Researcher: The target is a 5'-nucleotidase from Actinomycetota.

Its sequence: MDRAWSVSGPPGLCVIYSRLGLFGDPFDLVVAGINPGMNVGRSVYHSGTVGAALTARNGKITGIAVSQAVTGWGIEGQGADEVLVNQRWSTAATVAHAVVAGVLASPPATPSVLNVNVPNLEMREIQGWRHTVTGSAPPRSLTTAGLVPKEGHAGTYRVEMDWGEAGDLPPETDGGAVMAGYVSLSWLNRLHEEPPPEGDPAADGLARLLG

The starting minibinder, 72 residues long: MIRELPPDHPVLRAFPGAQRLARRLDRTQGPDTRLVLVPSLRGRRVIWIIGARSGADADRAAALAERLARLA

This is the structural model for those sequences.
Amino acid sequence: MDRAWSVSGPPGLCVIYSRLGLFGDPFDLVVAGINPGMNVGRSVYHSGTVGAALTARNGKITGIAVSQAVTGWGIEGQGADEVLVNQRWSTAATVAHAVVAGVLASPPATPSVLNVNVPNLEMREIQGWRHTVTGSAPPRSLTTAGLVPKEGHAGTYRVEMDWGEAGDLPPETDGGAVMAGYVSLSWLNRLHEEPPPEGDPAADGLARLLG
Amino acid sequence: MIRELPPDHPVLRAFPGAQRLARRLDRTQGPDTRLVLVPSLRGRRVIWIIGARSGADADRAAALAERLARLA
Repeated sequence: MDRAWSVSGPPGLCVIYSRLGLFGDPFDLVVAGINPGMNVGRSVYHSGTVGAALTARNGKITGIAVSQAVTGWGIEGQGADEVLVNQRWSTAATVAHAVVAGVLASPPATPSVLNVNVPNLEMREIQGWRHTVTGSAPPRSLTTAGLVPKEGHAGTYRVEMDWGEAGDLPPETDGGAVMAGYVSLSWLNRLHEEPPPEGDPAADGLARLLG
Repeated sequence: MIRELPPDHPVLRAFPGAQRLARRLDRTQGPDTRLVLVPSLRGRRVIWIIGARSGADADRAAALAERLARLA
């Protein structure tokens, strides 16, 4: 370990700083992680961890995002320190080490993004790994939310949220593989655009504004 | 803000003290702080970005640093 830095800001900013040379010479690989909580399904666009890997590729450097599932609360990457007991960080670190070693030994021909999700299991309990697709359904859905007044702070509230039951996820998806005890490997391409909705409503608004 | 950590910082020396590193990072780091580790692994330069907002983040950083040292 040659040098280390403390940076205030999101993970993607760290990547931008590295490209600008603030941490030394050009780099061969960017790794972000290990995130407490899976980054699976359509929720990957909320992930700073995945965002750092995507930012690396925008700079022509392969990026790897590593996340570990957490036990006892929401699955889509939400975690407080109080609920992170019994995390098998050594399993996720061992998996990340193997993935990074493989990528460094045989780098992708073009800059790529790999999203790795690791079960919260002991290494001996890991069932294997799977190449997965980004799932379309969340592991759990929010069902309700409410405002709870903060004691001693008039007009200030906490948000309380209720999570639904865990759903079954297809085994070929990132979330489904992890829930089945597999390391999930998803090579990401990019966000795809869709055709405008029927009627092209945003363009109608701009036509009224701009003529 | 960017701050280079001193050479004697626990994250740079953290092989037997990983658990104590977790508590030190929690007390000495601001909110939303990231640790940027710049290891040489198998002759390649890697940027490894780790969250360090809390004790659990520092435990992850320590476990990862231990594994990275075995690659070097």

Where does it sit?

Modeller: Its strands pair with two target strands, around W5 and V31, and its second helix lies against the target helix bearing T94 and H97. All structures and outcomes here are computed, not measured.

Researcher: Is R44L/R60K predicted to give the target a stronger partner?

Modeller: No, a weaker one. Binder R44 and R60 hydrogen-bond to the backbones of target L104 and I34, respectively. Losing those anchors could matter, but the variant cannot be placed reliably, so its contacts are unknown.

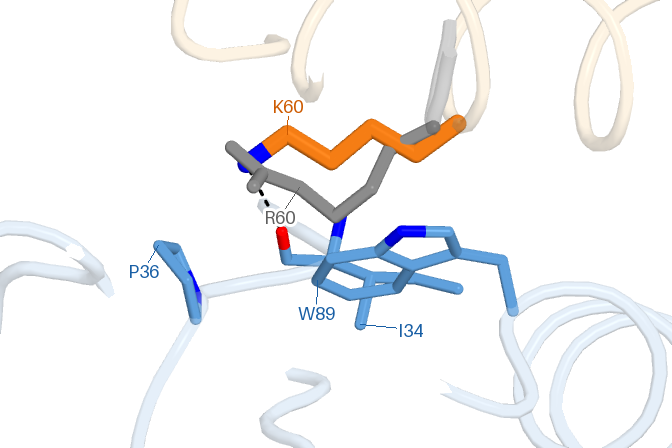
R60K near target I34, P36 and W89, with the old side chain gray, the new one orange and target residues blue. These views use one predicted model apiece and draw its polar contacts as dashes; the text counts only contacts that most of the models share.

Researcher: Tell me if R45Q/R67E compromises predicted binding.

Modeller: No, it is essentially intact. Strand residue Q45 keeps its backbone bonds to target D28, and helix residue E67 still hydrogen-bonds to target T94, adding H97. Neither positive charge seems essential. The starting design remains our working design.

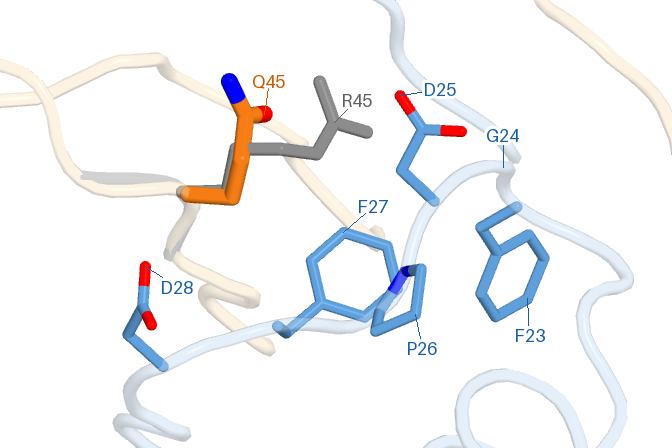
R45Q beside target F27 and D28.

Researcher: What is the net effect of R34L/R67K?

Modeller: A predicted gain in binding, so this becomes the working design. Strand residue L34 meets target P10, P11 and C14 as arginine did, and K67 keeps the T94 bond. Leucine may suit that nonpolar patch better, though either mutation could be responsible.

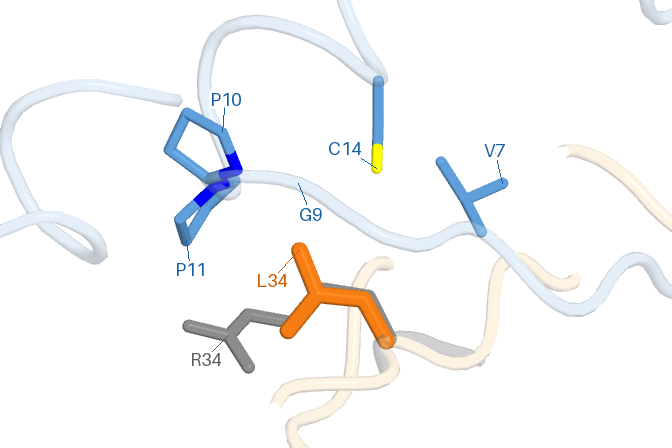
R34L beside target P10, P11 and C14.

Researcher: What happens to modelled affinity with L41F/K67N?

Modeller: It falls. Binder loop residue F41 reaches target V100 and L104, but the shorter N67 no longer lies against H97, and binder L64 loses target I34 and A93. A poorer helix fit may outweigh the loop's gain.

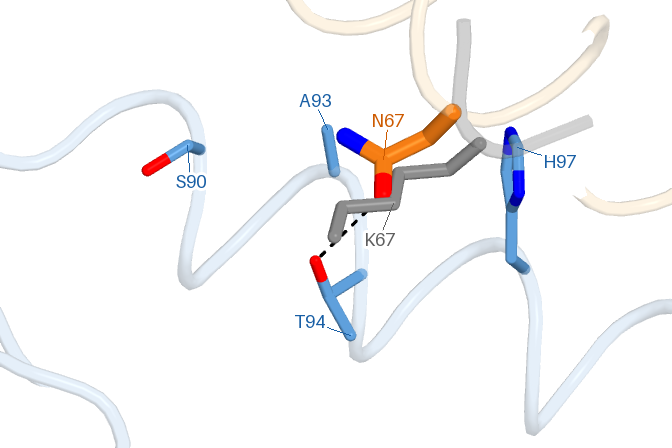
K67N near target A93, T94 and H97.

Researcher: Does predicted binding survive L34I/L41V intact?

Modeller: No, it weakens. Binder V41 gains a firmer contact with target L104, but binder I34 loses P10. Branching near the backbone may fit this patch less well.

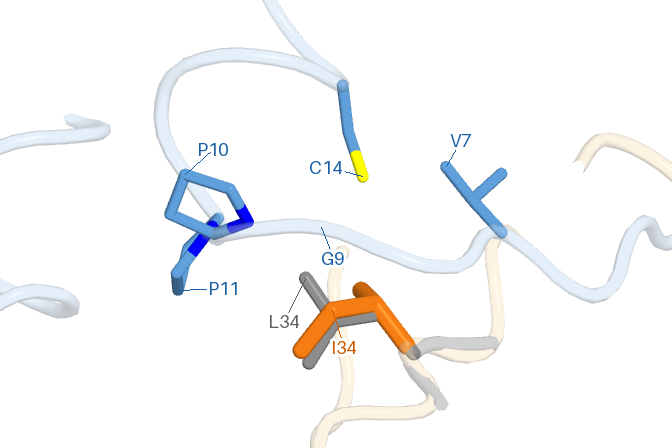
L34I beside target P10, P11 and C14.

Researcher: Real talk, is L34R/L71A bad news for binding in the model?

Modeller: Yes, predicted binding suffers. Arginine keeps leucine's contacts but brings charge to a nonpolar patch. On the binder's helix, L71 covers target H97, V100 and A101, whereas alanine only grazes H97. Either could be costly.

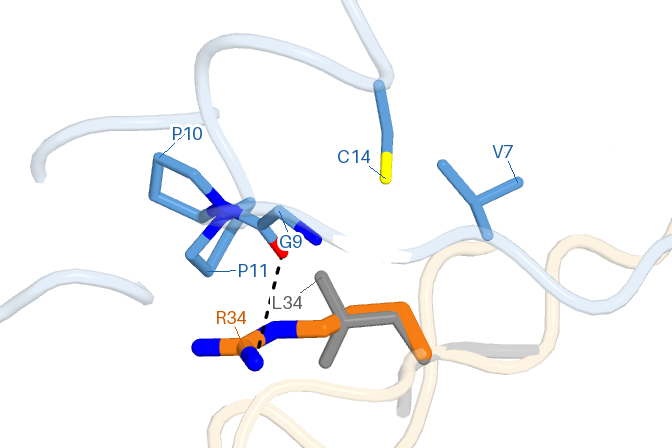
L34R beside target P10, P11 and C14.

Researcher: Could you check whether L5D/T33L makes a stronger predicted partner?

Modeller: It makes a weaker one. Binder L33 gains contact with target S8, but loop residue D5 loses leucine's backbone bond to target A4 and its contact with W5. A carboxylate probably suits that greasy surface poorly.

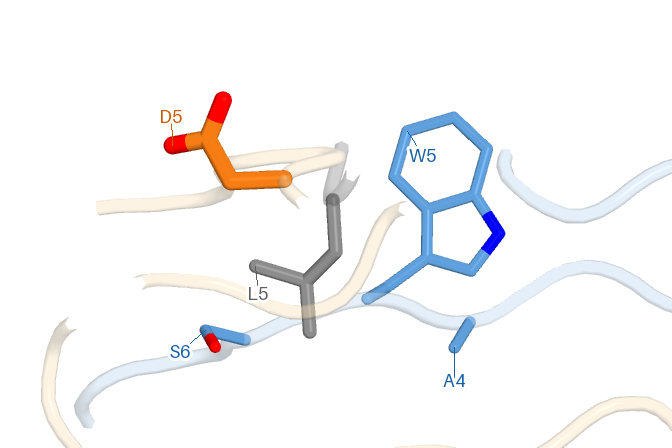
L5D near target A4 and W5.

Researcher: Tell me if R45S/K67R compromises binding.

Modeller: Yes, in the prediction it does. Binder S45 keeps the strand pairing but lacks arginine's bond to the backbone of target P26, while R67 loses H97. Either loss might contribute.

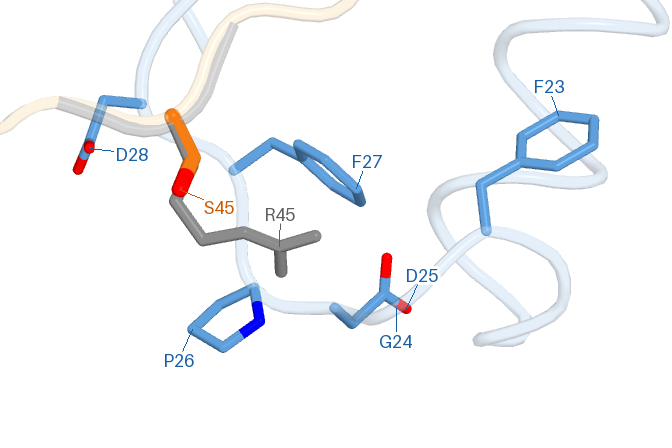
R45S near target P26, F27 and D28.

Researcher: What is the net effect of W48V/E66R?

Modeller: A net gain in computed binding, and we carry both forward. Binder strand residue W48 rests against target V31 and bonds to the backbone of G33; valine just brushes V31. Helix position 66 has no lasting contact either way. Binder R42 and L64 gain target L104 and G33, but the contacts don't clearly explain the improvement.

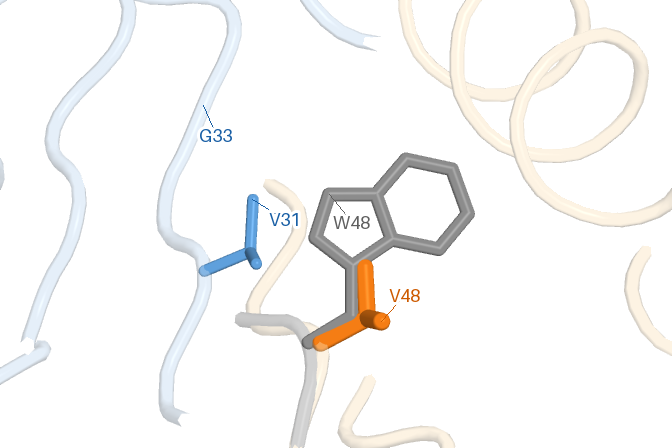
W48V near target V31 and G33.

Researcher: What happens to affinity with L34E/V48W?

Modeller: Predicted affinity falls sharply. Binder W48 regains its contacts, but E34 loses target P10, and nearby binder residues lose R3, A4 and V7. Tryptophan was present in earlier working designs, so I suspect the acid on the nonpolar patch, though neither mutation is isolated.

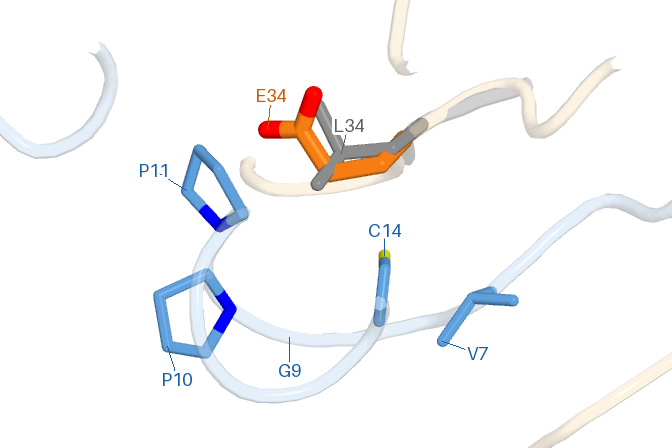
L34E beside target P10, P11 and C14.

Researcher: Does modelled binding survive R3L/I47V intact?

Modeller: Yes, about unchanged, so the working design stays. Binder position 3 bonds to target S6 through its backbone, which leucine also supplies. Binder V47 loses target F23 and V30 but keeps its strand pairing, suggesting that bulk there is dispensable.

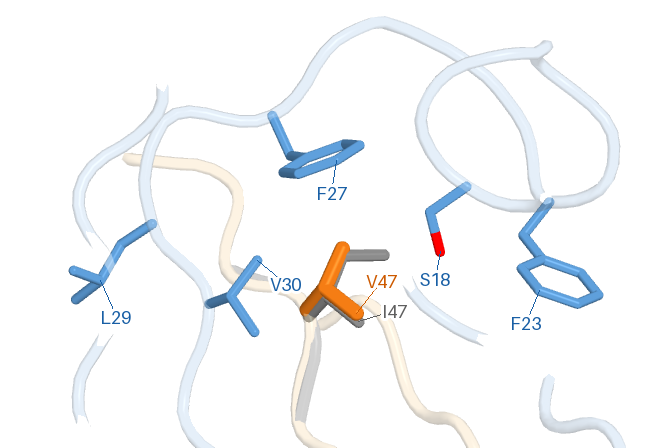
I47V near target S18, F23, F27 and V30.

Researcher: Is R3Y/S54A bad news for binding?

Modeller: No, the prediction is neutral, and we keep neither. Binder Y3 retains the backbone bond to target S6, and loop position 54 has no persistent contact as serine or alanine.

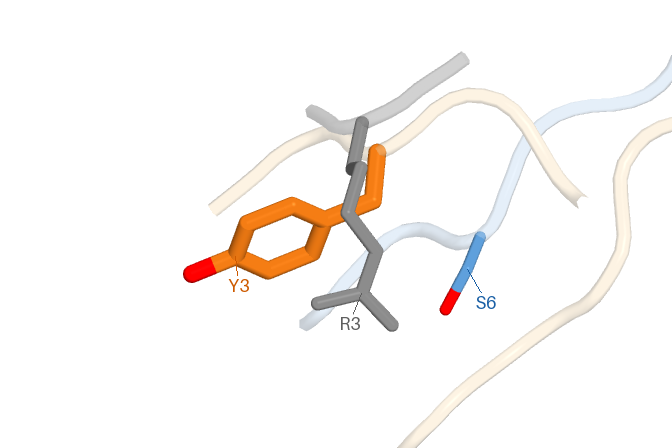
R3Y beside target S6.

Researcher: Would L34F/V38A be expected to make a stronger partner?

Modeller: Yes, a stronger one, and it becomes the working design. Binder F34 keeps leucine's contacts and adds target G9, plausibly because a flat ring covers the proline patch well. Loop residue A38 loses target R3 but retains W5 and F27. Their contributions can't be separated.

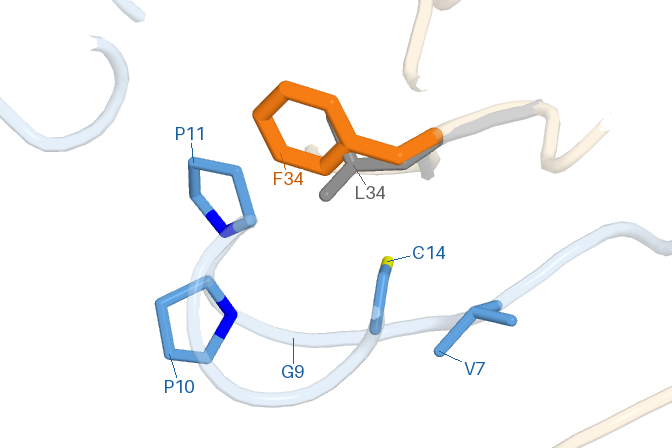
L34F beside target G9, P10, P11 and C14.

Researcher: Tell me if I47A/G51P compromises predicted binding.

Modeller: It doesn't; it strengthens it, and both stay. Binder A47 gives up target S18 and F23 but keeps its strand bonds, while P51 only skims target G33 and I34. Binder R45 gains bonds to the backbones of target F23 and D25. Alanine may make room for that, or proline may stiffen the binder.

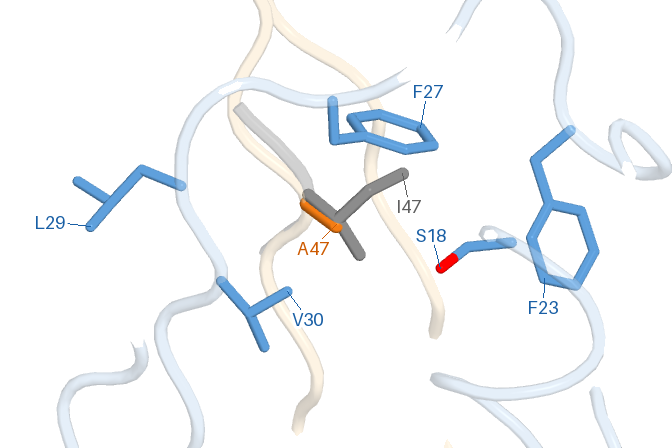
I47A near target S18, F23 and F27.

Researcher: What is the net effect of L12F/V36F?

Modeller: A predicted gain in binding, so we adopt both. Binder loop residue F12 meets target R3 and A4, where leucine had no stable contact. Strand residue F36 keeps target W5, C14 and F23 and adds S18 and F27, perhaps filling space vacated at position 47. Either ring could help.

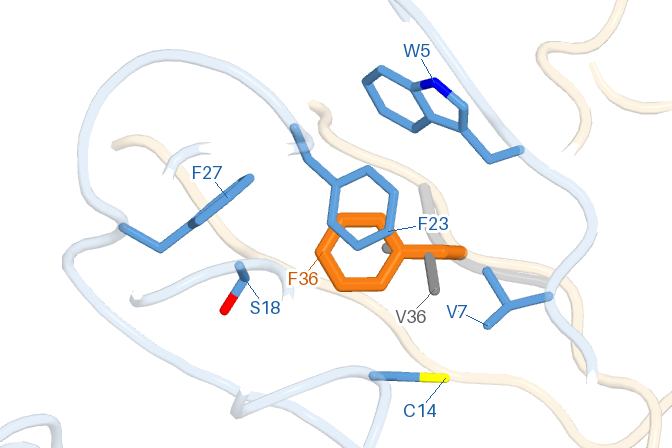
V36F among target W5, C14, S18, F23 and F27.

Researcher: What happens to affinity with I2L/L68A?

Modeller: It is predicted to fall steeply, so we keep neither. Binder strand residue L2 retains target W5, Y17 and F23 and adds L22, while helix residue A68 loses V100. Lost hydrophobic contact is a plausible cause, but leucine's different shape could also matter.

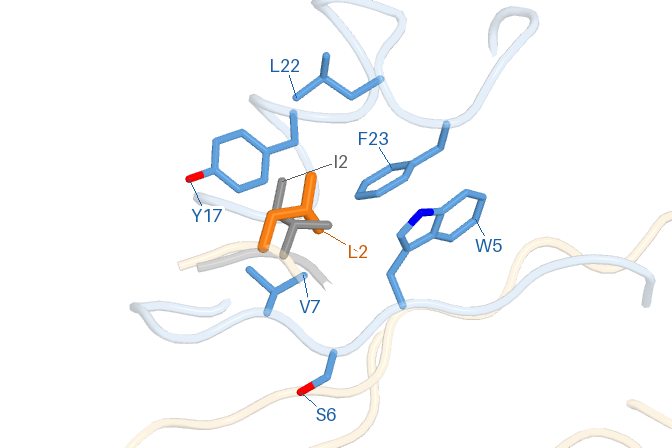
I2L near target W5, Y17, L22 and F23.

Researcher: Which design comes out best overall?

Modeller: The one carrying L12F/R34F/V36F/V38A/I47A/W48V/G51P/E66R/R67K. It is predicted to bind far better than the start, with a confidently modelled interface.

Its sequence: MIRELPPDHPVFRAFPGAQRLARRLDRTQGPDTFLFLAPSLRGRRVAVIIPARSGADADRAAALARKLARLA

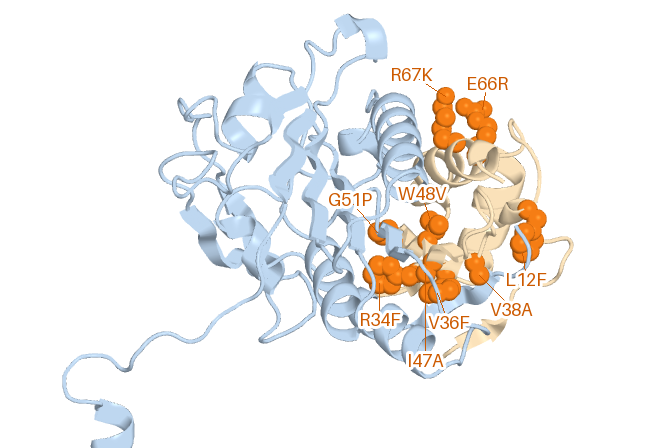
The final complex, with the target pale blue, the binder pale orange and side chains that differ from the start as orange spheres.

Researcher: So what does this target want from a binder?

Modeller: The predictions favor backbone pairing along both target strands, through binder positions 3, 5, 34 and 36 on one side and 45, 47 and 49 on the other. Position 3 tolerates varied side chains.

They favor phenylalanine at binder 34 over target P10 and P11, at 36 against W5, F23 and F27, and at 12 near R3 and A4, alongside small residues at 38, 47 and 48. I2 and L5 cover target W5. R45 and R60 bond to the target backbone, K67 bonds to T94, and L68 and L71 supply hydrophobic contact around V100.

They argue against charge or isoleucine at binder 34, aspartate at 5, shrinking 68 or 71, and replacing R44 and R60 together. Because the mutations come in pairs, each single-position preference is an inference.